# Nanobody designs against a DUF721 domain-containing protein

The target was a DUF721 domain-containing protein from the Bacteroidota/Chlorobiota group.

Target sequence: MPADGPRPLGEVLKEVIDELGVQEEVDEARVVETWASLAGEKINSVTESAWMKGSTLYVKITSAAWRQELHMNRRKWRDRLNGALEAELVDEIVFR

Starting nanobody, numbered sequentially along the chain: QVQLQESGGGLVQAGGSLRLSCAASGITGSIYRMAWYRQTPGKQRERIAIINSAGSTSYVDSVKGRFTISRDDAKNTMYLQMNSLIPEDTAVYYCNLLAKVRGPIYLFWGRGTQVTVSS

Co-folded model of the target and the binder:
């Protein structure tokens, strides 16, 4: 049943995770959400979408210049992302 | 192909109201949650409202009681009703989805719609 009145943001987010119901889908959601949080405004403003396939995070970038810059630093971003996740969930990031 | 279309932004006087819409096309699976973010110049994009598939909502303090997020699953559309607007609400507003599309879970960003609140 939906809650009456305002609820903490973390509680609503936890409910979203519980609705996924499968650990793989939970991990995929955590990765894409964590990437959006780490990437910051400039990268998010040129991001159309992000998704996992296997252990690879794909990020669709609308700016060719930003895509090249991100690609050059992709391993640094991967390590930061796994650090924030506190798990080695991502082997590779592909900026498309 | 998934596309997000925000609409409803514009110029409004302080104390006024706007209703933002975000229509998603190309979604073939479940939308797990929808969110509104806003970004003012020089600041990080802030998630201000979120709604999950069960209809549970959450808001940041600065908009509680003034903004209401809702969703219409039949149309894959999310709304943000913004009342009692103040100049500090001036920002680009972005919709954001977490959804399953054929298999992978995707996070999608909209292109944004400008809201300007004049004093």
């Amino acid at each position: 049943m939906p809650a009456d009145g305002p609820r903490p943001l973390g509680e609503v987010l936890k409910e979203v995770i519980d609705e996924l119901g499968v650990q793989e889908e939970v991990d995929e959601a955590r990765v894409v959400e964590t990437w959006a949080s780490l990437a910051g405004e400039k990268i998010n403003s040129v991001t159309e979408s992000a998704w996992m396939k296997g252990s690879t995070l794909y990020v669709k970038i609308t700016s060719a210049a930003w895509r090249q810059e991100l690609h050059m630093n992709r391993r640094k971003w991967r390590d930061r992302l796994n650090g924030a996740l506190e798990a080695e969930l991502v082997d590779e990031i592909v900026f498309r | 192909q998934v596309q997000l279309q925000e609409s409803g932004g514009g110029l409004v006087q302080a104390g006024g109201s706007l209703r933002l819409s975000c229509a998603a096309s190309g979604i073939t699976g479940s939308i797990y949650r929808m969110a509104w973010y806003r970004q003012t110049p020089g600041k990080q994009r802030e998630r201000i409202a979120i709604i999950n598939s069960a209809g549970s909502t959450s808001y940041v303090d600065s908009v509680k009681g003034r903004f209401t997020i809702s969703r219409d699953d039949a149309k894959n559309t999310m709304y943000l009703q913004m009342n009692s607007l103040i100049p500090e609400d001036t920002a680009v507003y972005y919709c954001n989805l977490l959804a399953k599309v054929r298999g992978p879970i995707y996070l999608f960003w909209g292109r944004g719609t400008q809201v300007t609140v004049s004093s």

All structures and effects on binding described here were computed predictions rather than measurements.

## 1. Y106->H

Y106->H, in the nanobody's CDR3, ranked better than the starting sequence. Tyrosine had rested against target W51, on a strand, and the smaller histidine ring did the same. Elsewhere, binder Q44 gained contact with target G40 and binder L107 with target A36, while two CDR2 contacts lapsed. The change at position 106 itself did not clearly explain the gain. This design became the parent sequence.

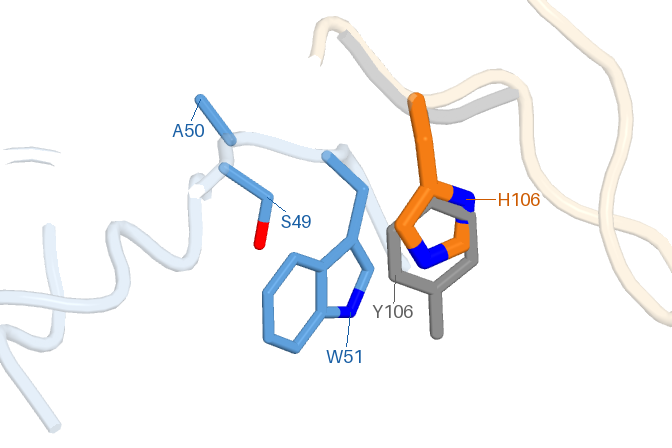
Y106->H beside target S49, A50 and W51, with the old side chain gray, the new one orange and target residues blue. Only one of the repeated predictions is pictured each time, with dashes for its possible hydrogen bonds; the text follows the consensus of the predictions, so the two can differ.

## 2. G55->S + L98->E + I105->V

G55->S in CDR2, with L98->E + I105->V in CDR3, underperformed badly in silico and was dropped. No reliable binding pose emerged. In the parent sequence, G55 had only grazed target A3, L98 had sat loosely by target V16, A29, V32 and E33, and I105 had leaned on target L20 and E25. Placing a glutamate near hydrophobic and acidic residues was a plausible liability, but the three effects could not be separated.

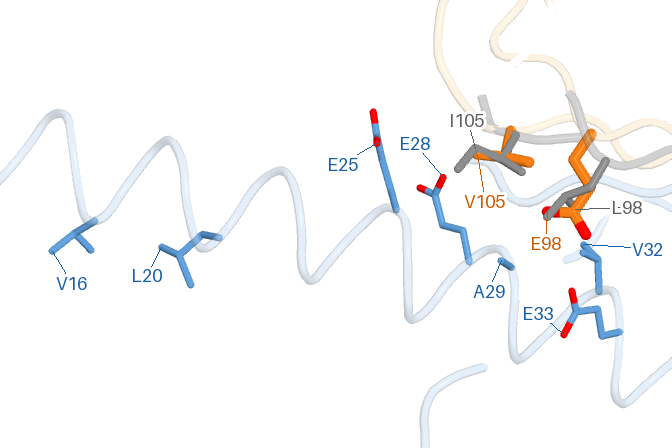
I105->V and L98->E with target V16, L20, E25, E28, A29, V32 and E33.

## 3. R33->Y

Predicted affinity decreased with R33->Y in CDR1. Arginine had touched target V16 and formed a salt bridge with target E33. Tyrosine contacted both and hydrogen-bonded to the glutamate, but lacked the complementary charge, which may have been the cost in this setting. Binder S56 also lost its hydrogen bond to target E15. The parent sequence stayed.

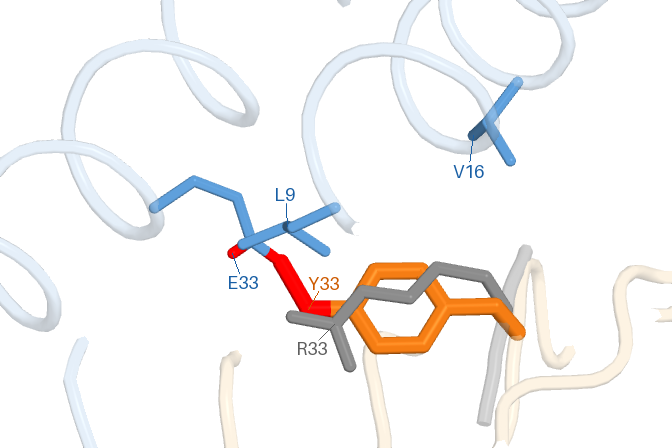
R33->Y with target L9, V16 and E33.

## 4. N52->T

The CDR2 replacement N52->T ranked about level with the parent sequence and was not kept. Asparagine had touched target V12 and hydrogen-bonded to its backbone and to target E15. Threonine gave up V12 but retained the E15 bond and lay against that residue. Binder S58 picked up the V12 contact and binder R47 formed a salt bridge with target E33, so gains and losses apparently balanced.

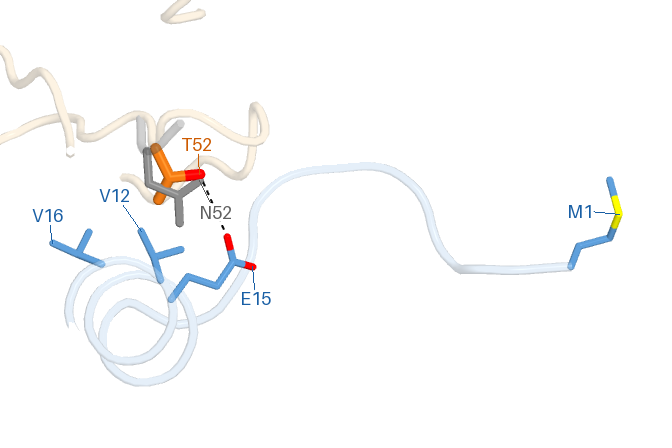
N52->T with target V12, E15 and V16.

## 5. S56->T

S56->T, also in CDR2, was inferior by the score. Serine had hydrogen-bonded to both target R7 and E15. Threonine kept the bond to E15 but merely rested against R7, suggesting that the added methyl group left the hydroxyl less well placed. A new salt bridge from binder R47 to target E33 did not make up the difference, and serine remained.

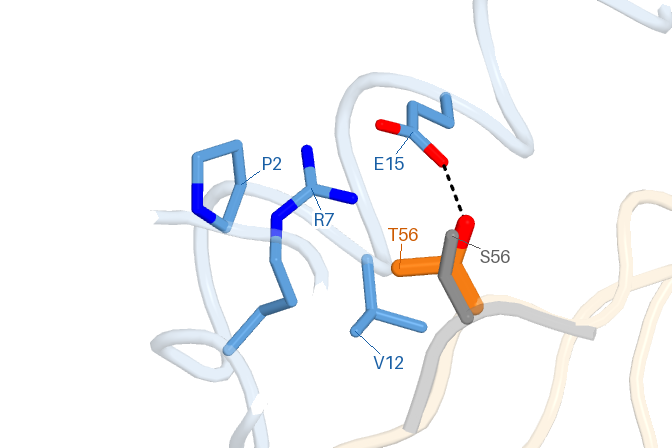
S56->T with target R7, V12 and E15.

## 6. K100->N

K100->N in CDR3 was expected to reduce affinity sharply and was discarded. Lysine had formed a salt bridge with E25 on a target helix, whereas with the shorter, neutral asparagine the complex could not be modelled with confidence. Because this replacement came alone, it pointed to the charge or reach of lysine as important for anchoring the loop.

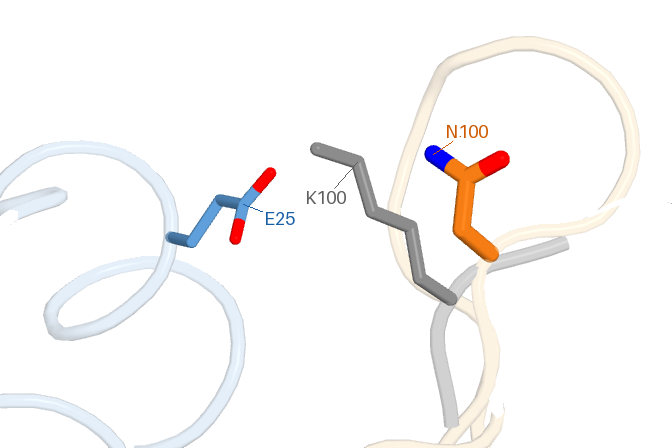
K100->N with target E25.

## 7. P104->S

With P104->S in CDR3, the design outperformed the parent sequence in silico. Proline had lain against target W51, while serine hydrogen-bonded to the backbone of neighbouring target M52. Proline has no hydrogen-bond donor, so serine probably offered a better way to engage this strand. Binder I50 also regained contact with target L9, and binder S56 reached target V12. The new parent sequence carried Y106->H + P104->S.

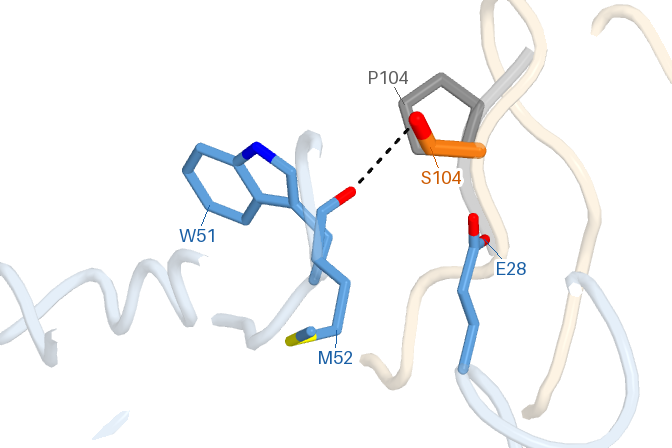
P104->S with target E28, W51 and M52.

## 8. F108->P

F108->P, at the end of CDR3, ranked far worse and was rejected. Phenylalanine had covered target S49, but proline scarcely reached S49 or E48. The flanking binder residues, L107 and W109, paired through their backbones with target A50 and E48. Proline may therefore have strained this strand-like segment as well as removing the aromatic contact.

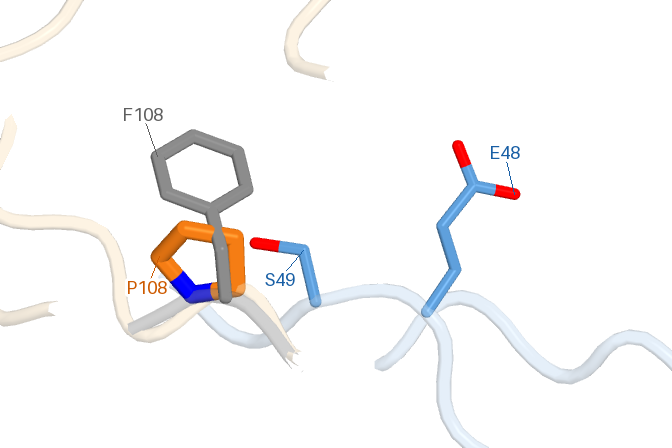
F108->P with target E48 and S49.

## 9. L98->F

Predicted affinity fell steeply for L98->F in CDR3. Leucine had only brushed the helical target residues V16, A29, V32 and E33, whereas phenylalanine pressed against V16, V32 and E33. Meanwhile, framework residue Q44 lost its contacts with target G40 and E41. The larger ring may have crowded the site and shifted the nanobody, so closer contact brought no benefit. Leucine was retained.

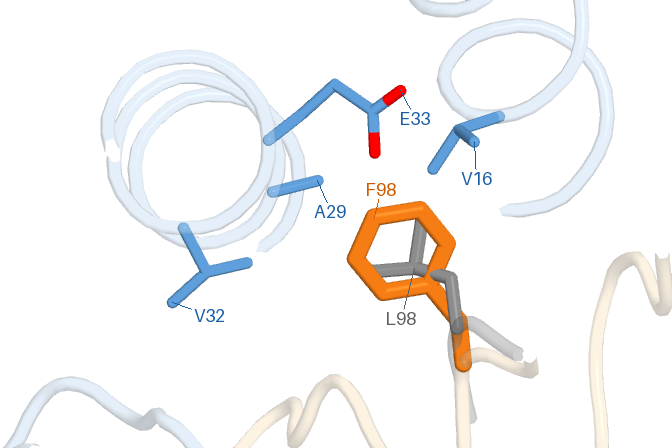
L98->F with target V16, A29, V32 and E33.

## 10. F108->N

The design with F108->N underperformed in silico and was set aside. Asparagine made only marginal contact with target E48 and S49, where phenylalanine had sat firmly on S49. Binder Q1 gained a hydrogen bond to target E48, but binder I105 lost target L20, and two CDR2 contacts with target V12 disappeared. A small polar group seemed a poor substitute for the ring's broad surface.

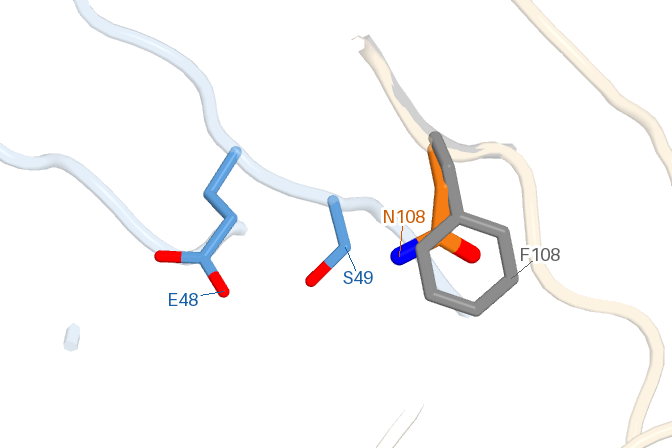
F108->N with target E48 and S49.

## 11. T57->G + S104->T + F108->G

Together, T57->G + S104->T + F108->G ranked worse than the parent sequence, which was kept. In CDR2, glycine lost the backbone hydrogen bond that T57 had made with target R7. In CDR3, T104 lacked serine's bond to the target M52 backbone, and G108 hardly touched target S49. Every replacement gave up an interaction, so none could be singled out as the cause.

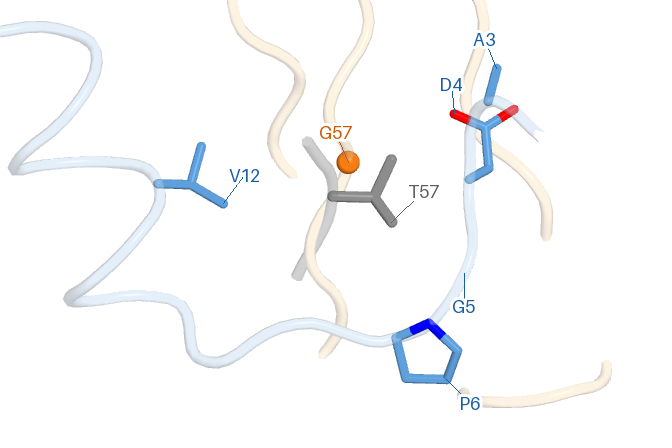
T57->G with target A3, D4, G5, P6 and V12.

## 12. R33->Y

R33->Y, now on the parent sequence containing S104, was again expected to reduce affinity. Tyrosine once more kept contact with target V16 and exchanged the salt bridge to target E33 for a hydrogen bond. This time binder Q44 lost its hold on target G40 and E41. As a lone replacement, tyrosine had fallen short in both backgrounds, and arginine stayed.

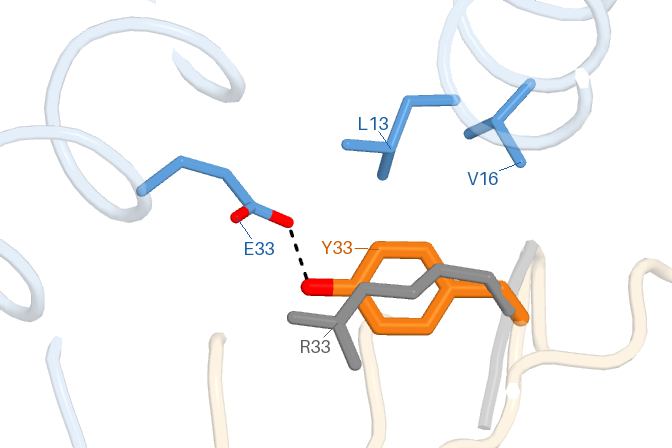
R33->Y with target L13, V16 and E33.

## 13. R33->Y + N52->T + S58->D

R33->Y + N52->T + S58->D left predicted affinity essentially unchanged and was not carried forward. Binder Y33 hydrogen-bonded to target E33 as before, while T52 touched target V12 without asparagine's hydrogen bonds. In CDR2, D58 lay against target L9 and V12 but lost serine's bonds to the backbone of target R7 and L9. The two added replacements apparently offset the cost of tyrosine, although the contacts did not show how.

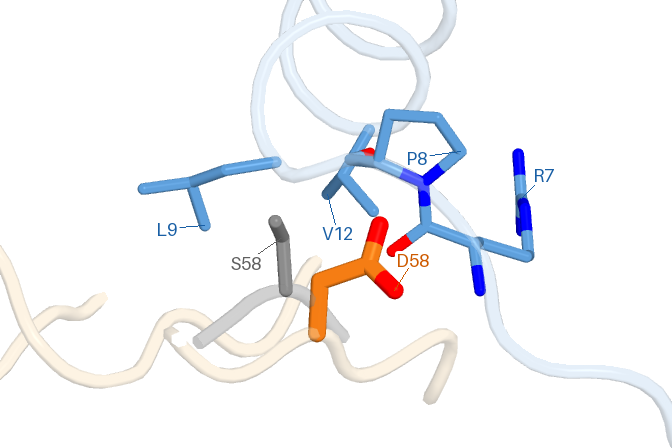
S58->D with target R7, P8, L9 and V12.

## 14. R33->Y + N52->T + A54->R

The combination R33->Y + N52->T + A54->R was superior by the score. Binder Y33 again contacted target V16 and E33, with a hydrogen bond replacing the salt bridge. T52 traded target V12 for closer contact with target E15, keeping its hydrogen bond there. In CDR2, A54 had barely reached E15, but arginine lay against it.

A positive side chain plausibly suited this acidic stretch of helix, though no salt bridge appeared. A54->R was never tested alone, so the gain belonged to the combination. All three replacements entered the parent sequence.

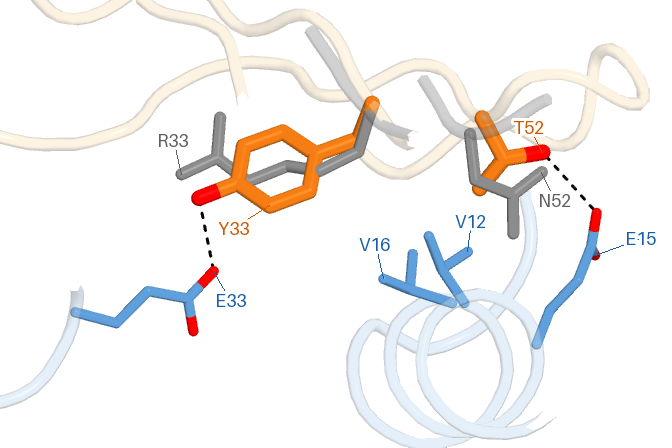
N52->T and R33->Y with target V12, E15, V16 and E33.

## 15. Y33->N + S58->Y + L98->Y

Y33->N + S58->Y + L98->Y ranked far below the parent sequence and was abandoned. The prediction gave no dependable pose. Previously, binder Y33 had engaged target V16 and E33, S58 had bonded to the backbone of target R7 and L9, and L98 had fitted loosely by the helices. An aromatic ring at position 98 echoed the unfavorable L98->F, but either of the other replacements could have contributed.

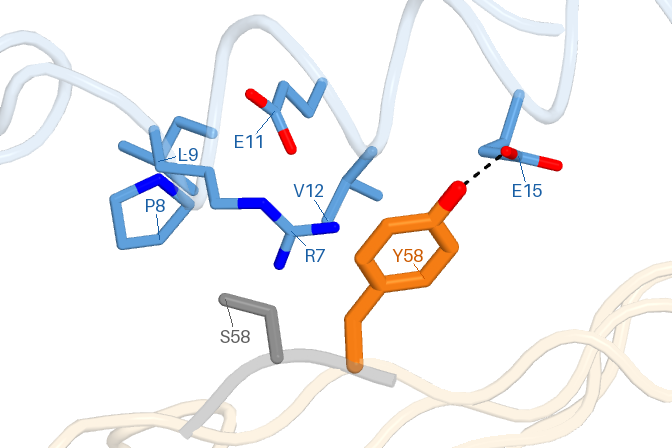
S58->Y with target R7, P8, L9, E11, V12 and E15.

## 16. I50->L

I50->L in CDR2 made no appreciable difference to the ranking. Isoleucine had rested on target V12, while its isomer leucine only skimmed target V12 and L13. The position appeared to tolerate either aliphatic shape beside this hydrophobic helix face. The parent sequence kept isoleucine.

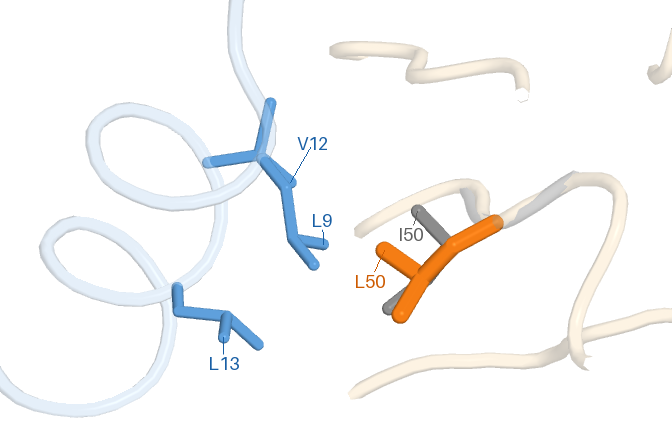
I50->L with target L9, V12 and L13.

## 17. T57->M

In silico, T57->M performed about as well as the parent sequence and was not adopted. Threonine and methionine made the same backbone-to-backbone hydrogen bond with R7, in a target loop. That bond did not use the side chain, which probably explained the tolerance, although it had been lost in the design containing glycine here.

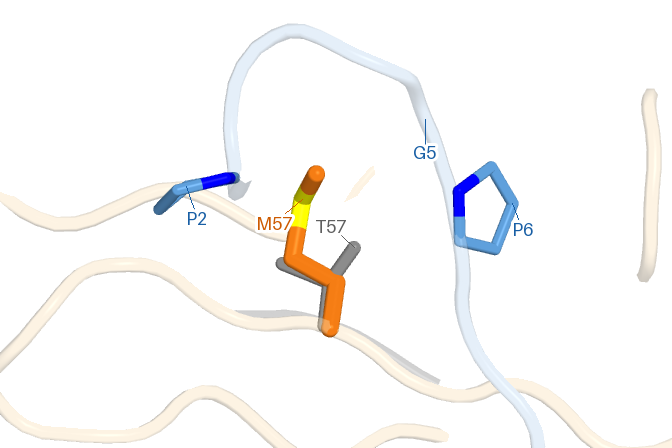
T57->M with target P2, G5 and P6.

## 18. F108->Q

Predicted affinity decreased with F108->Q, so phenylalanine was retained. Glutamine hydrogen-bonded to the backbone of target E48 but gave up the ring's contact with target S49. Binder Q44 also lost its bond to the target E41 backbone. Every replacement at position 108 had removed the close S49 contact, suggesting that it mattered more than an added polar bond.

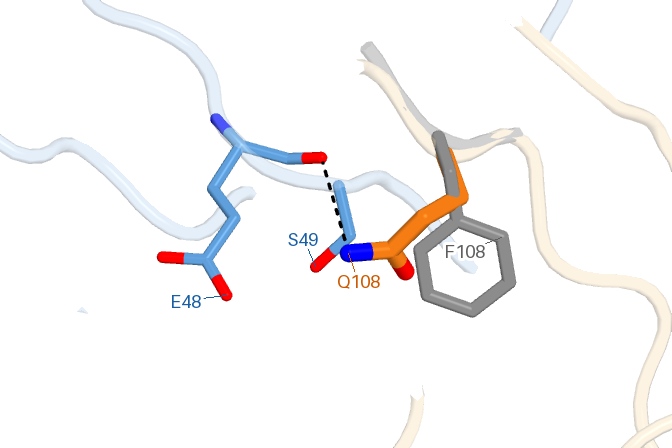
F108->Q with target E48 and S49.

## The resulting design and what the target favors

The best design overall came from design 14 and carried R33->Y + N52->T + A54->R + P104->S + Y106->H. It ranked far better than the starting nanobody, and its interface was predicted with confidence.

Final sequence: QVQLQESGGGLVQAGGSLRLSCAASGITGSIYYMAWYRQTPGKQRERIAIITSRGSTSYVDSVKGRFTISRDDAKNTMYLQMNSLIPEDTAVYYCNLLAKVRGSIHLFWGRGTQVTVSS

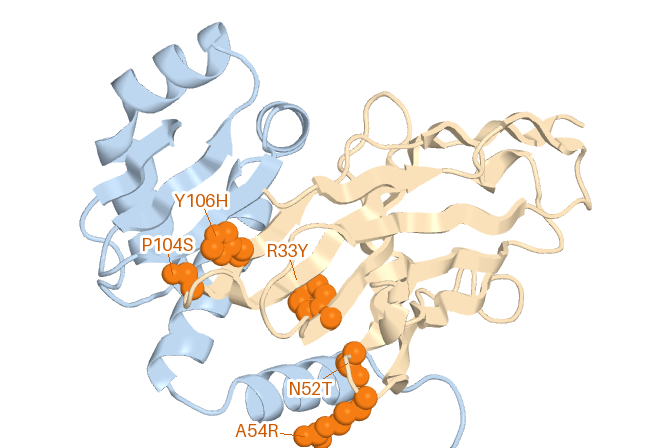
The whole final complex, with the target pale blue, the binder pale orange and side chains that differ from the start as orange spheres.

The predictions favored a CDR3 running along the target strand from E48 to M52, with binder L107 and W109 pairing through their backbones. This segment did best with serine at 104, histidine at 106 against target W51, and phenylalanine at 108 over target S49. On the helices, binder K100 supplied a positive charge for target E25, and I105 supplied a hydrophobic side chain for target L20 and A29.

In CDR2, the modelled interface relied on small hydroxyl residues: T52 and S56 for target E15, S53 for target E19, and S58 for the backbone of target R7 and L9. Binder position 33 needed to reach target V16 and E33, and tyrosine surpassed arginine there only alongside T52 and R54. Positions 50 and 57 tolerated some variation. Framework residues Q39, Q44 and R45 gathered around target E41, though they were never varied.

The predictions argued against removing the lysine at 100, adding a methyl branch at 56, putting a bulky ring at 98, or exchanging F108 for proline or a polar amide.